Student: The target is an acyltransferase from Campylobacter hyointestinalis.

Target sequence: MKWGGVTIGDNFFMGTNSALCGNRGSITIGNNVMIASNCVLRPDNHSIDDTTRPMNTCGCSVGSIIIEDDVWIASNCVILKDVVLKKGSVVAAGAVVNKTFDEYSVIGGVPAKLIKKRK

Starting minibinder: GLPISFAELKKLSPADRKKRLIAYARAAFPDDKRFEGDIEIEYDEESRNQFAAVLRLKDGTALLLIVYSNDRVSLVRIQ

Backbone model:
């Protein structure tokens, strides 16, 4: 599937009340990806540097989110700009992921930290 | 239960599939007034194990609807 800034591979699952926010950046999802409920993938940020104007007048930095094959994102997760969830990653419930970890990592927390490796 | 199935969708013409997906979405959310207006299928795709569509609602909301080969259905916000 390819629609706007969103590309999705085969055998994809996404749970209820989740959101793919690719209108100001890109989201690329590989094969055999499971995203559970109440997750948000957002590849953009508002600028906060100029305190002399309302932030909604300051534009956005845009980037990408890449979800590689065989990734599981548990419920209530947020995936932020420029994150790559590499092959075989597991994101524990309630995590906010703001950086990239190695393949086959189990990550969790706010901000997300490495919990363990699957390999 | 699911009022629609992957096997049913594969048998329909492209035009009839769009109508069936819109009918499903309306029936799934009977109390949501956004589904009462015009709904447009902006994109649809059949893969081996899934049928996916992007629905545009009257208020500008876009939703990704997925019908899985096991007849599960997901409806999520996309933008």
């Amino acid at each position: 599937m390819k629609w706007g800034g969103v590309t999705i591979g085969d055998n994809f699952f996404m749970g209820t009340n989740s959101a793919l926010c690719g209108n100001r950046g890109s989201i690329t999802i590989g094969n055999n990806v499971m995203i559970a409920s109440n997750c948000v993938l957002r590849p953009d940020n508002h600028s906060i540097d100029d305190t002399t104007r309302p932030m909604n007048t300051c534009g956005c930095s845009v980037g990408s989110i890449i979800i590689e094959d065989d990734v599981w994102i548990a419920s209530n997760c947020v995936i932020l700009k420029d994150v790559v969830l590499k092959k075989g990653s597991v994101v524990a419930a309630g995590a906010v992921v703001n950086k990239t970890f190695d393949e086959y990592s189990v990550i969790g927390g706010v901000p997300a930290k490495l919990i363990k490796k699957r390999k | 239960g699911l009022p629609i199935s992957f096997a049913e969708l594969k048998k329909l013409s492209p035009a009839d599939r769009k109508k069936r997906l819109i009918a499903y979405a309306r029936a799934a959310f009977p109390d949501d007034k956004r589904f009462e207006g015009d709904i447009e299928i902006e994109y649809d795709e059949e893969s081996r194990n899934q049928f996916a569509a992007v629905l545009r609602l009257k208020d500008g909301t876009a939703l990704l609807l997925i019908v899985y080969s096991n007849d599960r259905v997901s409806l999520v916000r996309i933008q």

The structures are computed, and the binding changes reflect a model's assessment of each interface, not measurements.

How does p.Val76Tyr + p.Ile78Leu fare in the binder?

Tutor: It ranks far lower than the start, which remains the running best. On binder strand 4, Val76 lies against target Met14 and Ser18, and Ile78 against target Trp3, Val6 and Leu20. The variant cannot be placed reliably. Tyrosine may be too bulky, but either replacement could be responsible.

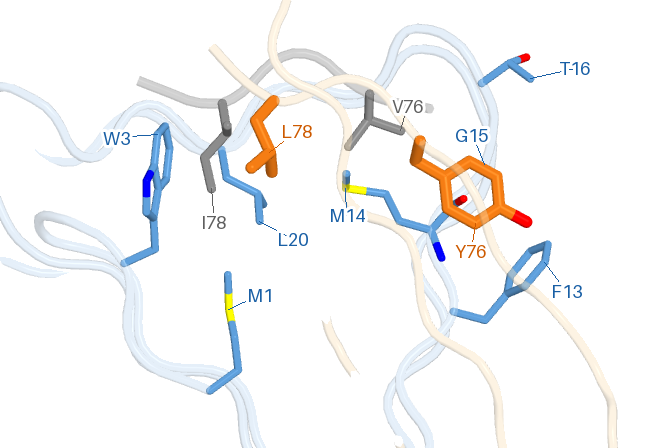
Replacements p.Val76Tyr + p.Ile78Leu, old side chains gray and new ones orange, with target residues including Trp3, Met14 and Leu20 in blue. The close-ups each come from a single predicted structure, whose polar contacts are dashed; the text counts only contacts that most of the models share.

Student: What about p.Leu57Phe, on strand 2?

Tutor: It is predicted to boost binding and becomes the running best. Neither side chain touches the target consistently, so the effect is probably indirect. Binder Leu75 gains backbone hydrogen bonds to target Thr16 and Asn17, and binder Val76 reaches target Leu20, while binder Ala62 and Arg72 lose packing.

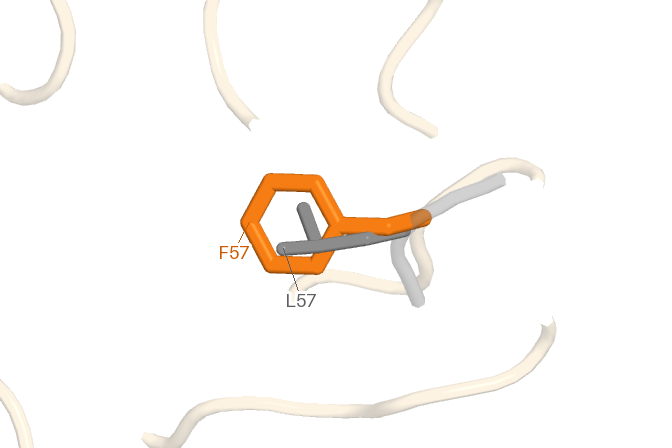
Replacement p.Leu57Phe, with no target residue near enough to draw.

Student: And p.Arg77Met, on strand 4?

Tutor: The calculation strongly disfavors it. Binder Arg77 pairs its backbone with target Ser18 and Leu20 and rests on target Ala19. Methionine could make the same backbone bonds, so these contacts don't explain why no dependable complex emerges.

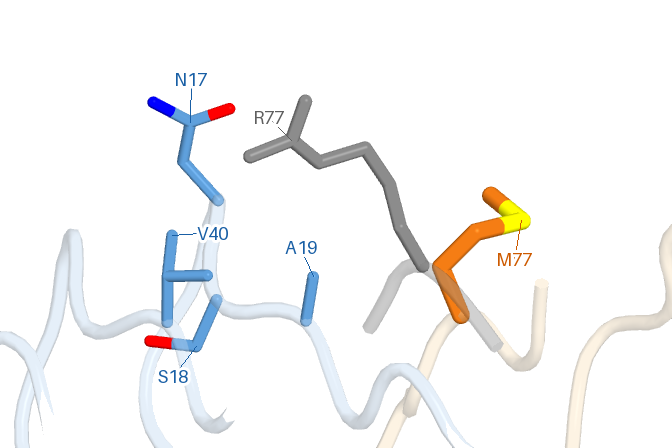
Replacement p.Arg77Met beside target Asn17, Ser18, Ala19 and Val40.

Student: What does p.Ala52Phe do on strand 2?

Tutor: This variant is expected to be a stronger binder and is carried forward. Alanine only grazes target Met1, whereas phenylalanine meets target Met1, Ile8 and Phe12. The ring likely fills a hydrophobic space that a methyl group leaves open.

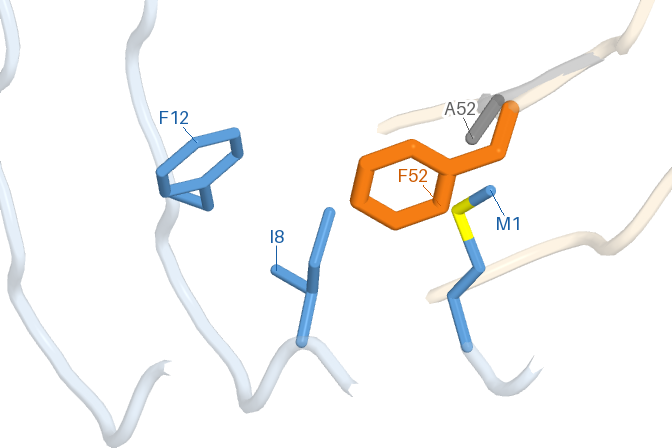
Replacement p.Ala52Phe with target Met1, Ile8 and Phe12.

Student: How about p.Gln79Thr, at the end of strand 4?

Tutor: It ranks about level, so Gln79 stays. Both residues make backbone hydrogen bonds with target Leu20, Gly22 and Asn23, which may explain the tolerance. Threonine adds a hydrogen bond to target Asn23 but gives up contact with target Cys21.

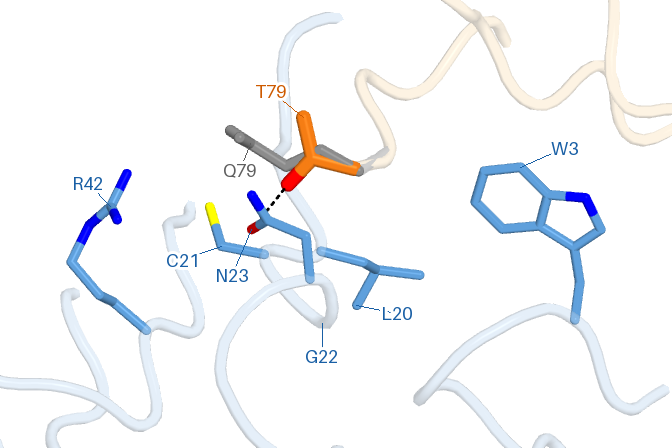
Replacement p.Gln79Thr near target Leu20, Cys21, Gly22 and Asn23.

Student: What happens with p.Tyr68Val + p.Gln79Val?

Tutor: Binding is predicted to diminish sharply, with no trustworthy bound arrangement. Binder Tyr68, on strand 3, lies against target Phe13 and hydrogen-bonds to the backbone of target Met14. Valine lacks both its ring and its hydroxyl, though losing binder Gln79, which touches target Cys21 and Asn23, may also matter.

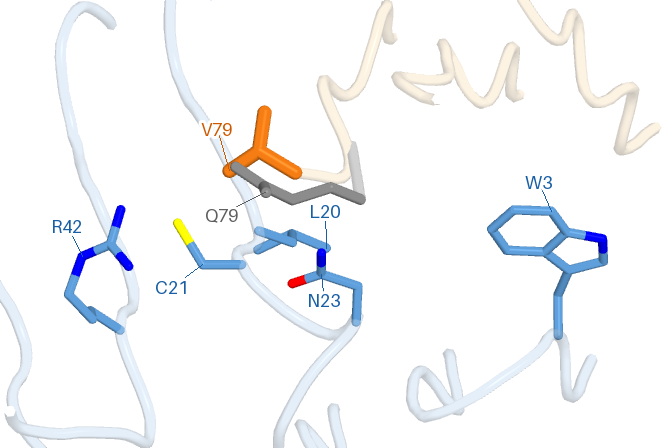
Replacement p.Gln79Val near target Leu20, Cys21 and Asn23.

Student: And p.Phe52Ala + p.Arg72Tyr?

Tutor: That pair ranks far below the running best, and its placement is uncertain. It removes the binder ring touching target Met1, Ile8 and Phe12, while Arg72, on binder strand 4, only brushes target Phe13 beforehand. The lost ring is a plausible cause, but isn't isolated here.

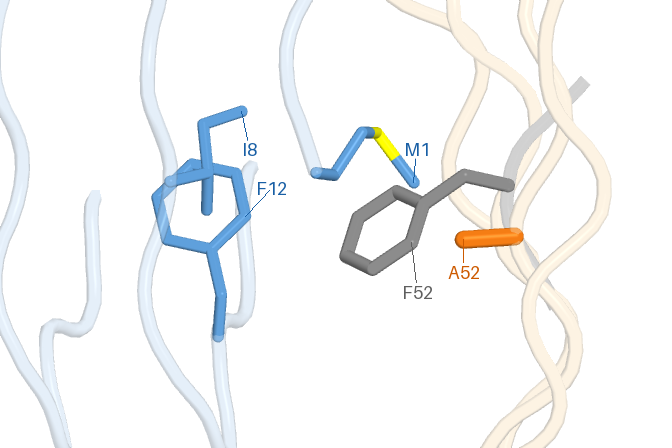
Replacement p.Phe52Ala with target Met1, Ile8 and Phe12.

Student: How does p.Ile78Phe compare?

Tutor: It is disfavored by the calculation. Phenylalanine touches target Trp3, Val6 and Leu20, just as isoleucine does. Binder Arg72 regains target Phe13, but binder Glu42 loses its hydrogen bond to target Trp3. Perhaps the larger side chain disturbs the fit around that tryptophan.

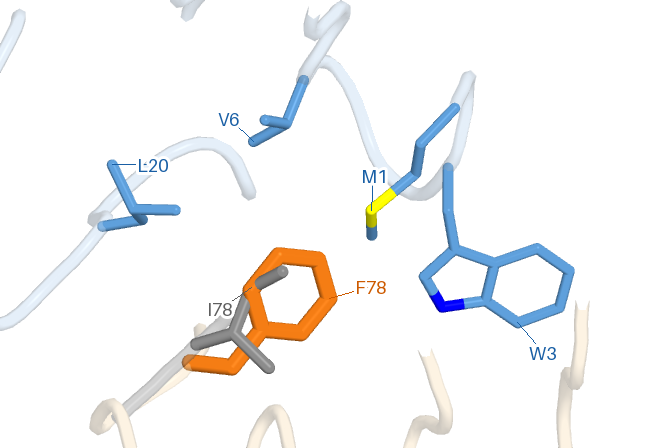
Replacement p.Ile78Phe among target Met1, Trp3, Val6 and Leu20.

Student: What about p.Leu64Ala, on strand 3?

Tutor: A much weaker binder is expected. Leucine reaches target Met1, while alanine makes no lasting target contact. Covering that methionine's nonpolar side chain appears to matter.

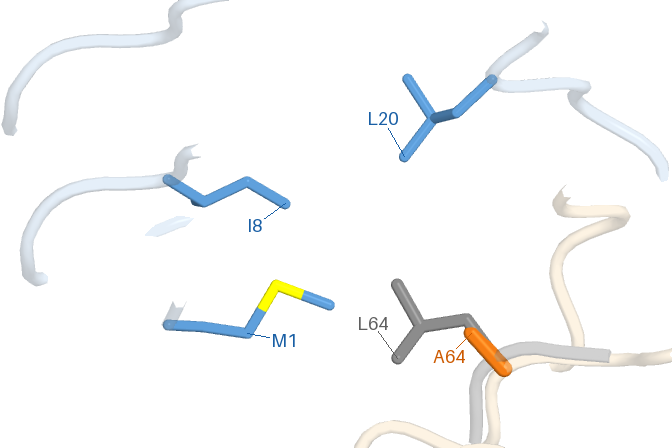
Replacement p.Leu64Ala near target Met1, Ile8 and Leu20.

Student: And p.Leu64Tyr at the same position?

Tutor: It also ranks far lower, so Leu64 stays. Leucine's contact with target Met1 gives way to a complex too uncertain to interpret. Together, the two variants suggest a snug space, with alanine too small and tyrosine too large or polar.

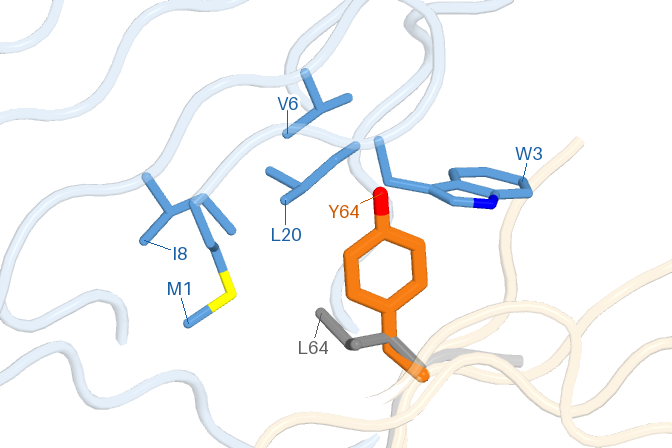
Replacement p.Leu64Tyr near target Met1, Trp3, Ile8 and Leu20.

Student: What comes of p.Ile66Val + p.Leu75Val?

Tutor: The pair is predicted to diminish binding. On binder strand 3, the shorter Val66 loses isoleucine's contact with target Phe12. On strand 4, Val75 keeps the backbone bonds to target Thr16 and Asn17. That points tentatively to position 66.

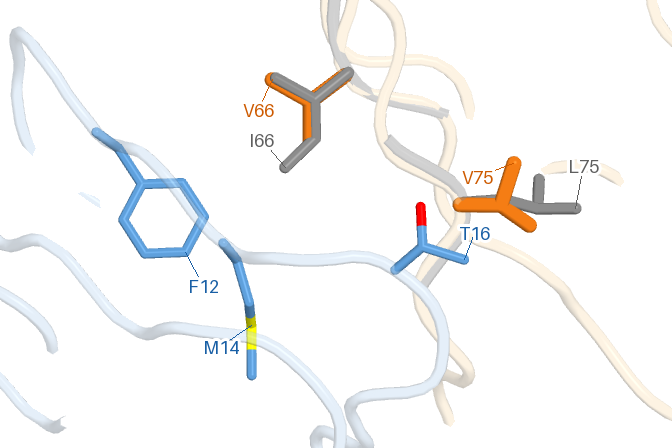
Replacements p.Ile66Val + p.Leu75Val with target Phe12, Met14 and Thr16.

Student: What does p.Ile78Leu do alone?

Tutor: Predicted binding is essentially unchanged, and Ile78 stays. Leucine keeps target Trp3 and Leu20 but loses Val6, while binder Gln79 trades packing against target Asn23 for a hydrogen bond to target Arg42. This tolerance suggests that Tyr76 was the first variant's problem, although the background now differs.

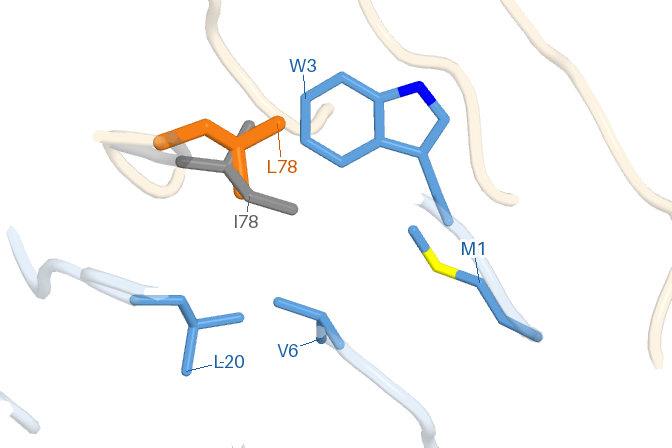
Replacement p.Ile78Leu among target Met1, Trp3, Val6 and Leu20.

Student: And p.Leu75Ala?

Tutor: The calculation has no real preference, so Leu75 remains. The backbone bonds to target Thr16 and Asn17 fade to glancing contact, apparently at little cost. That adds to the suspicion that Val66 hurt the earlier pair.

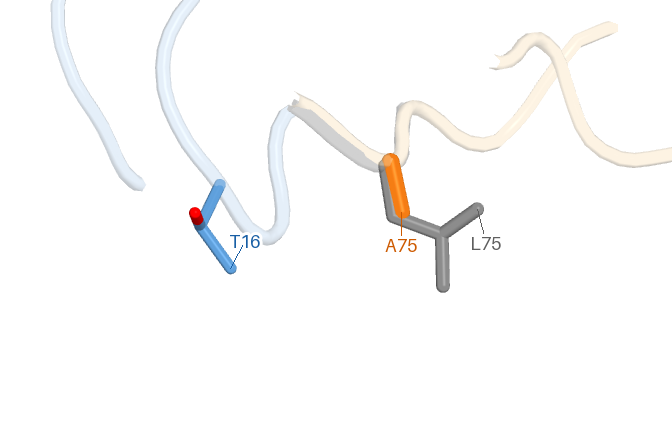
Replacement p.Leu75Ala beside target Thr16.

Student: How does p.Glu46Ile + p.Gln50Arg fare?

Tutor: It ranks higher and becomes the running best. Position 46, on binder strand 1, has no persistent target contact either way. On strand 2, Arg50 keeps glutamine's hydrogen bond to the backbone of target Phe12, drops the one to target Asn11, and shifts its packing from Phe12 to Asn11. Binder Asn49 gains a hydrogen bond to target Asn11, and binder Tyr43 gains contact with target Lys2. This rearranged polar network may help, but neither replacement can take sole credit.

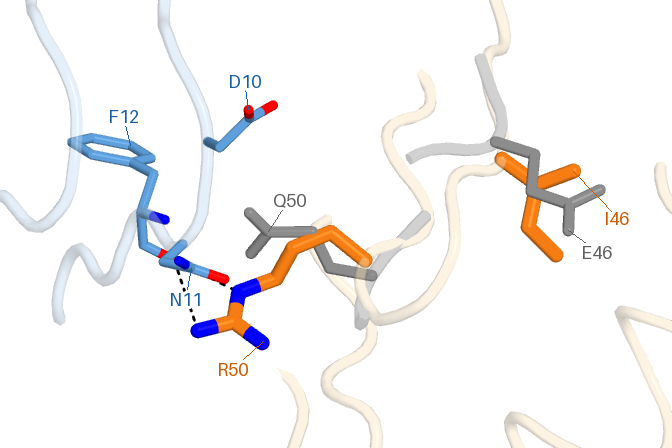
Replacements p.Glu46Ile + p.Gln50Arg with target Asp10, Asn11 and Phe12.

Student: What about p.Asn49Thr + p.Arg50Gln?

Tutor: This is expected to be a weaker binder. In the binder's loop, Thr49 only skims target Asn11, losing asparagine's hydrogen bond, while Gln50 resumes its earlier contacts. Asparagine and arginine together seem to suit this target loop better, though their shares are unresolved.

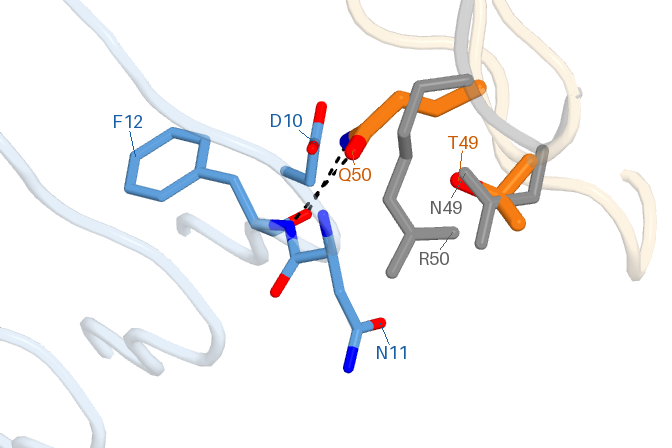
Replacements p.Asn49Thr + p.Arg50Gln with target Asp10, Asn11 and Phe12.

Student: And p.Phe52Pro?

Tutor: It is heavily disfavored by the calculation, which finds no convincing placement. Proline removes the ring lying against target Met1 and Phe12. It also lacks a backbone amide hydrogen and may distort binder strand 2.

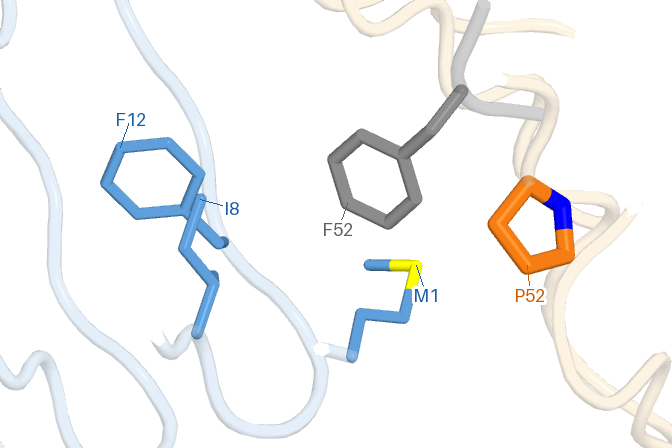
Replacement p.Phe52Pro with target Met1, Ile8 and Phe12.

Student: What does p.Phe52Ala do by itself?

Tutor: It is predicted to diminish binding greatly. Alanine still touches target Met1 but no longer Phe12. Binder Arg50 leaves target Asn11 and Phe12 for Met1 and the backbone of Ile8 and Gly9, and binder Asn49 loses its hydrogen bond. The ring may therefore both fill space and keep its polar neighbors in position.

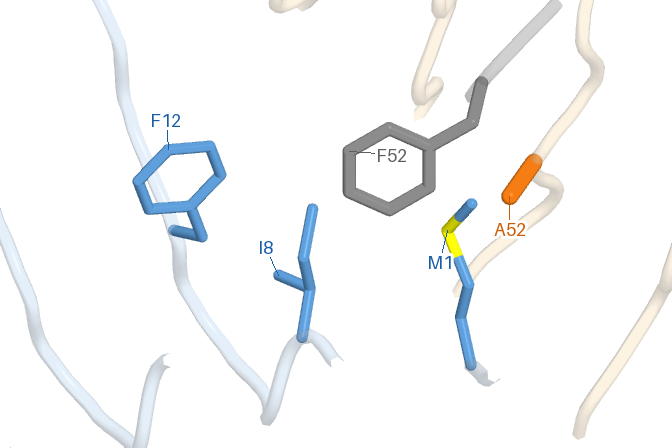
Replacement p.Phe52Ala beside target Met1, Ile8 and Phe12.

Student: How does p.Ile78Leu do on the current running best?

Tutor: Again it ranks about the same and isn't kept. Both isomers contact target Trp3 and Leu20, and binder Gln79 makes the same trade toward target Arg42. Similar size and hydrophobicity appear sufficient here.

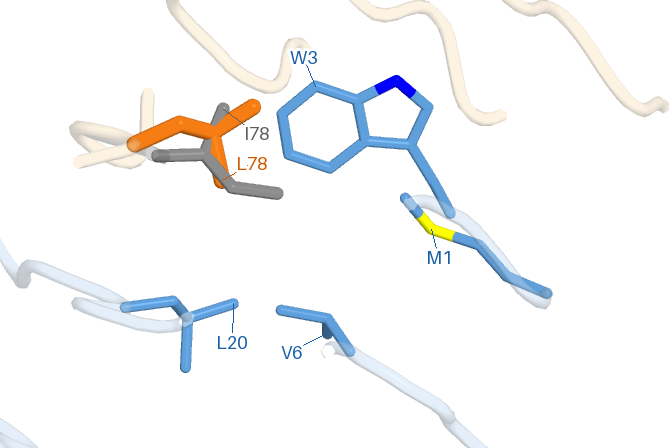
Replacement p.Ile78Leu near target Met1, Trp3, Val6 and Leu20.

Student: And p.Glu42Ile, on strand 1?

Tutor: It ranks far lower. Isoleucine settles against target Trp3, which glutamate now hardly reaches, and binder Arg50 gains a hydrogen bond to target Asn11. However, binder Ile78 loses target Leg20. These contacts don't readily explain so large a drop.

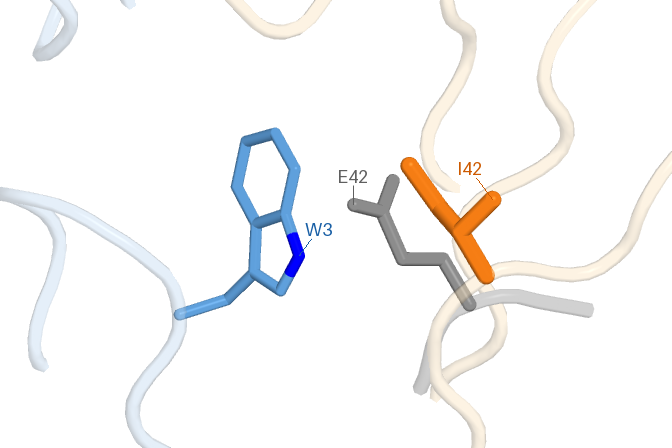
Replacement p.Glu42Ile beside target Trp3.

Student: Which design is best overall?

Tutor: The one carrying p.Glu46Ile + p.Gln50Arg + p.Ala52Phe + p.Leu57Phe. It ranks far higher than the start, and its interface is predicted with confidence.

Final sequence: GLPISFAELKKLSPADRKKRLIAYARAAFPDDKRFEGDIEIEYDEISRNRFFAVLRFKDGTALLLIVYSNDRVSLVRIQ

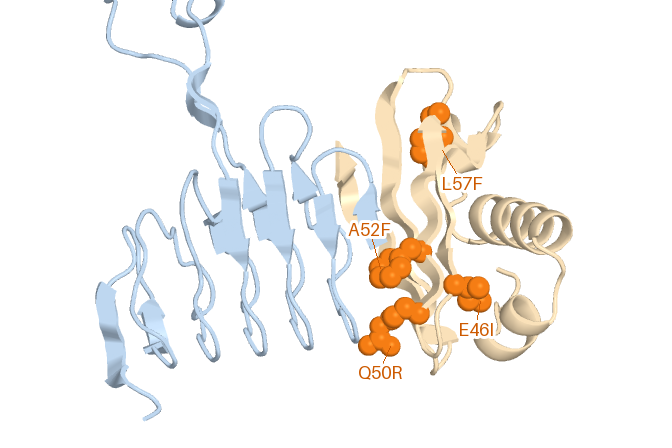
The whole final complex, target pale blue and binder pale orange, with side chains that differ from the start as orange spheres.

Student: What does this target want from a binder?

Tutor: The predictions favor a sheet with a well-fitted hydrophobic face. Binder Phe52 supplies a ring against target Met1 and Phe12, supported by aliphatic Leu64 and Ile66 on the binder. Binder Tyr43 and Val54 cover target Trp3, and isoleucine or leucine at 78 bridges target Trp3 and Leu20. Binder Tyr68 offers a ring to target Phe13 and a hydrogen bond to the target backbone.

They also favor strand 4 pairing its backbone along target Asn17 to Asn23, with Val76 and Arg77 retained and some freedom at binder positions 75 and 79. Polar Asn49 and Arg50 on the binder meet the target loop at Asn11. Binder Phe57 is favored without steady target contact, while the contribution of Ile46 remains unknown.

The predictions argue against alanine or proline at binder position 52, alanine or tyrosine at 64, methionine at 77, phenylalanine at 78, isoleucine at 42 and probably tyrosine at 76. Extra hydrophobic bulk at the interface seems favored only where there is room for it.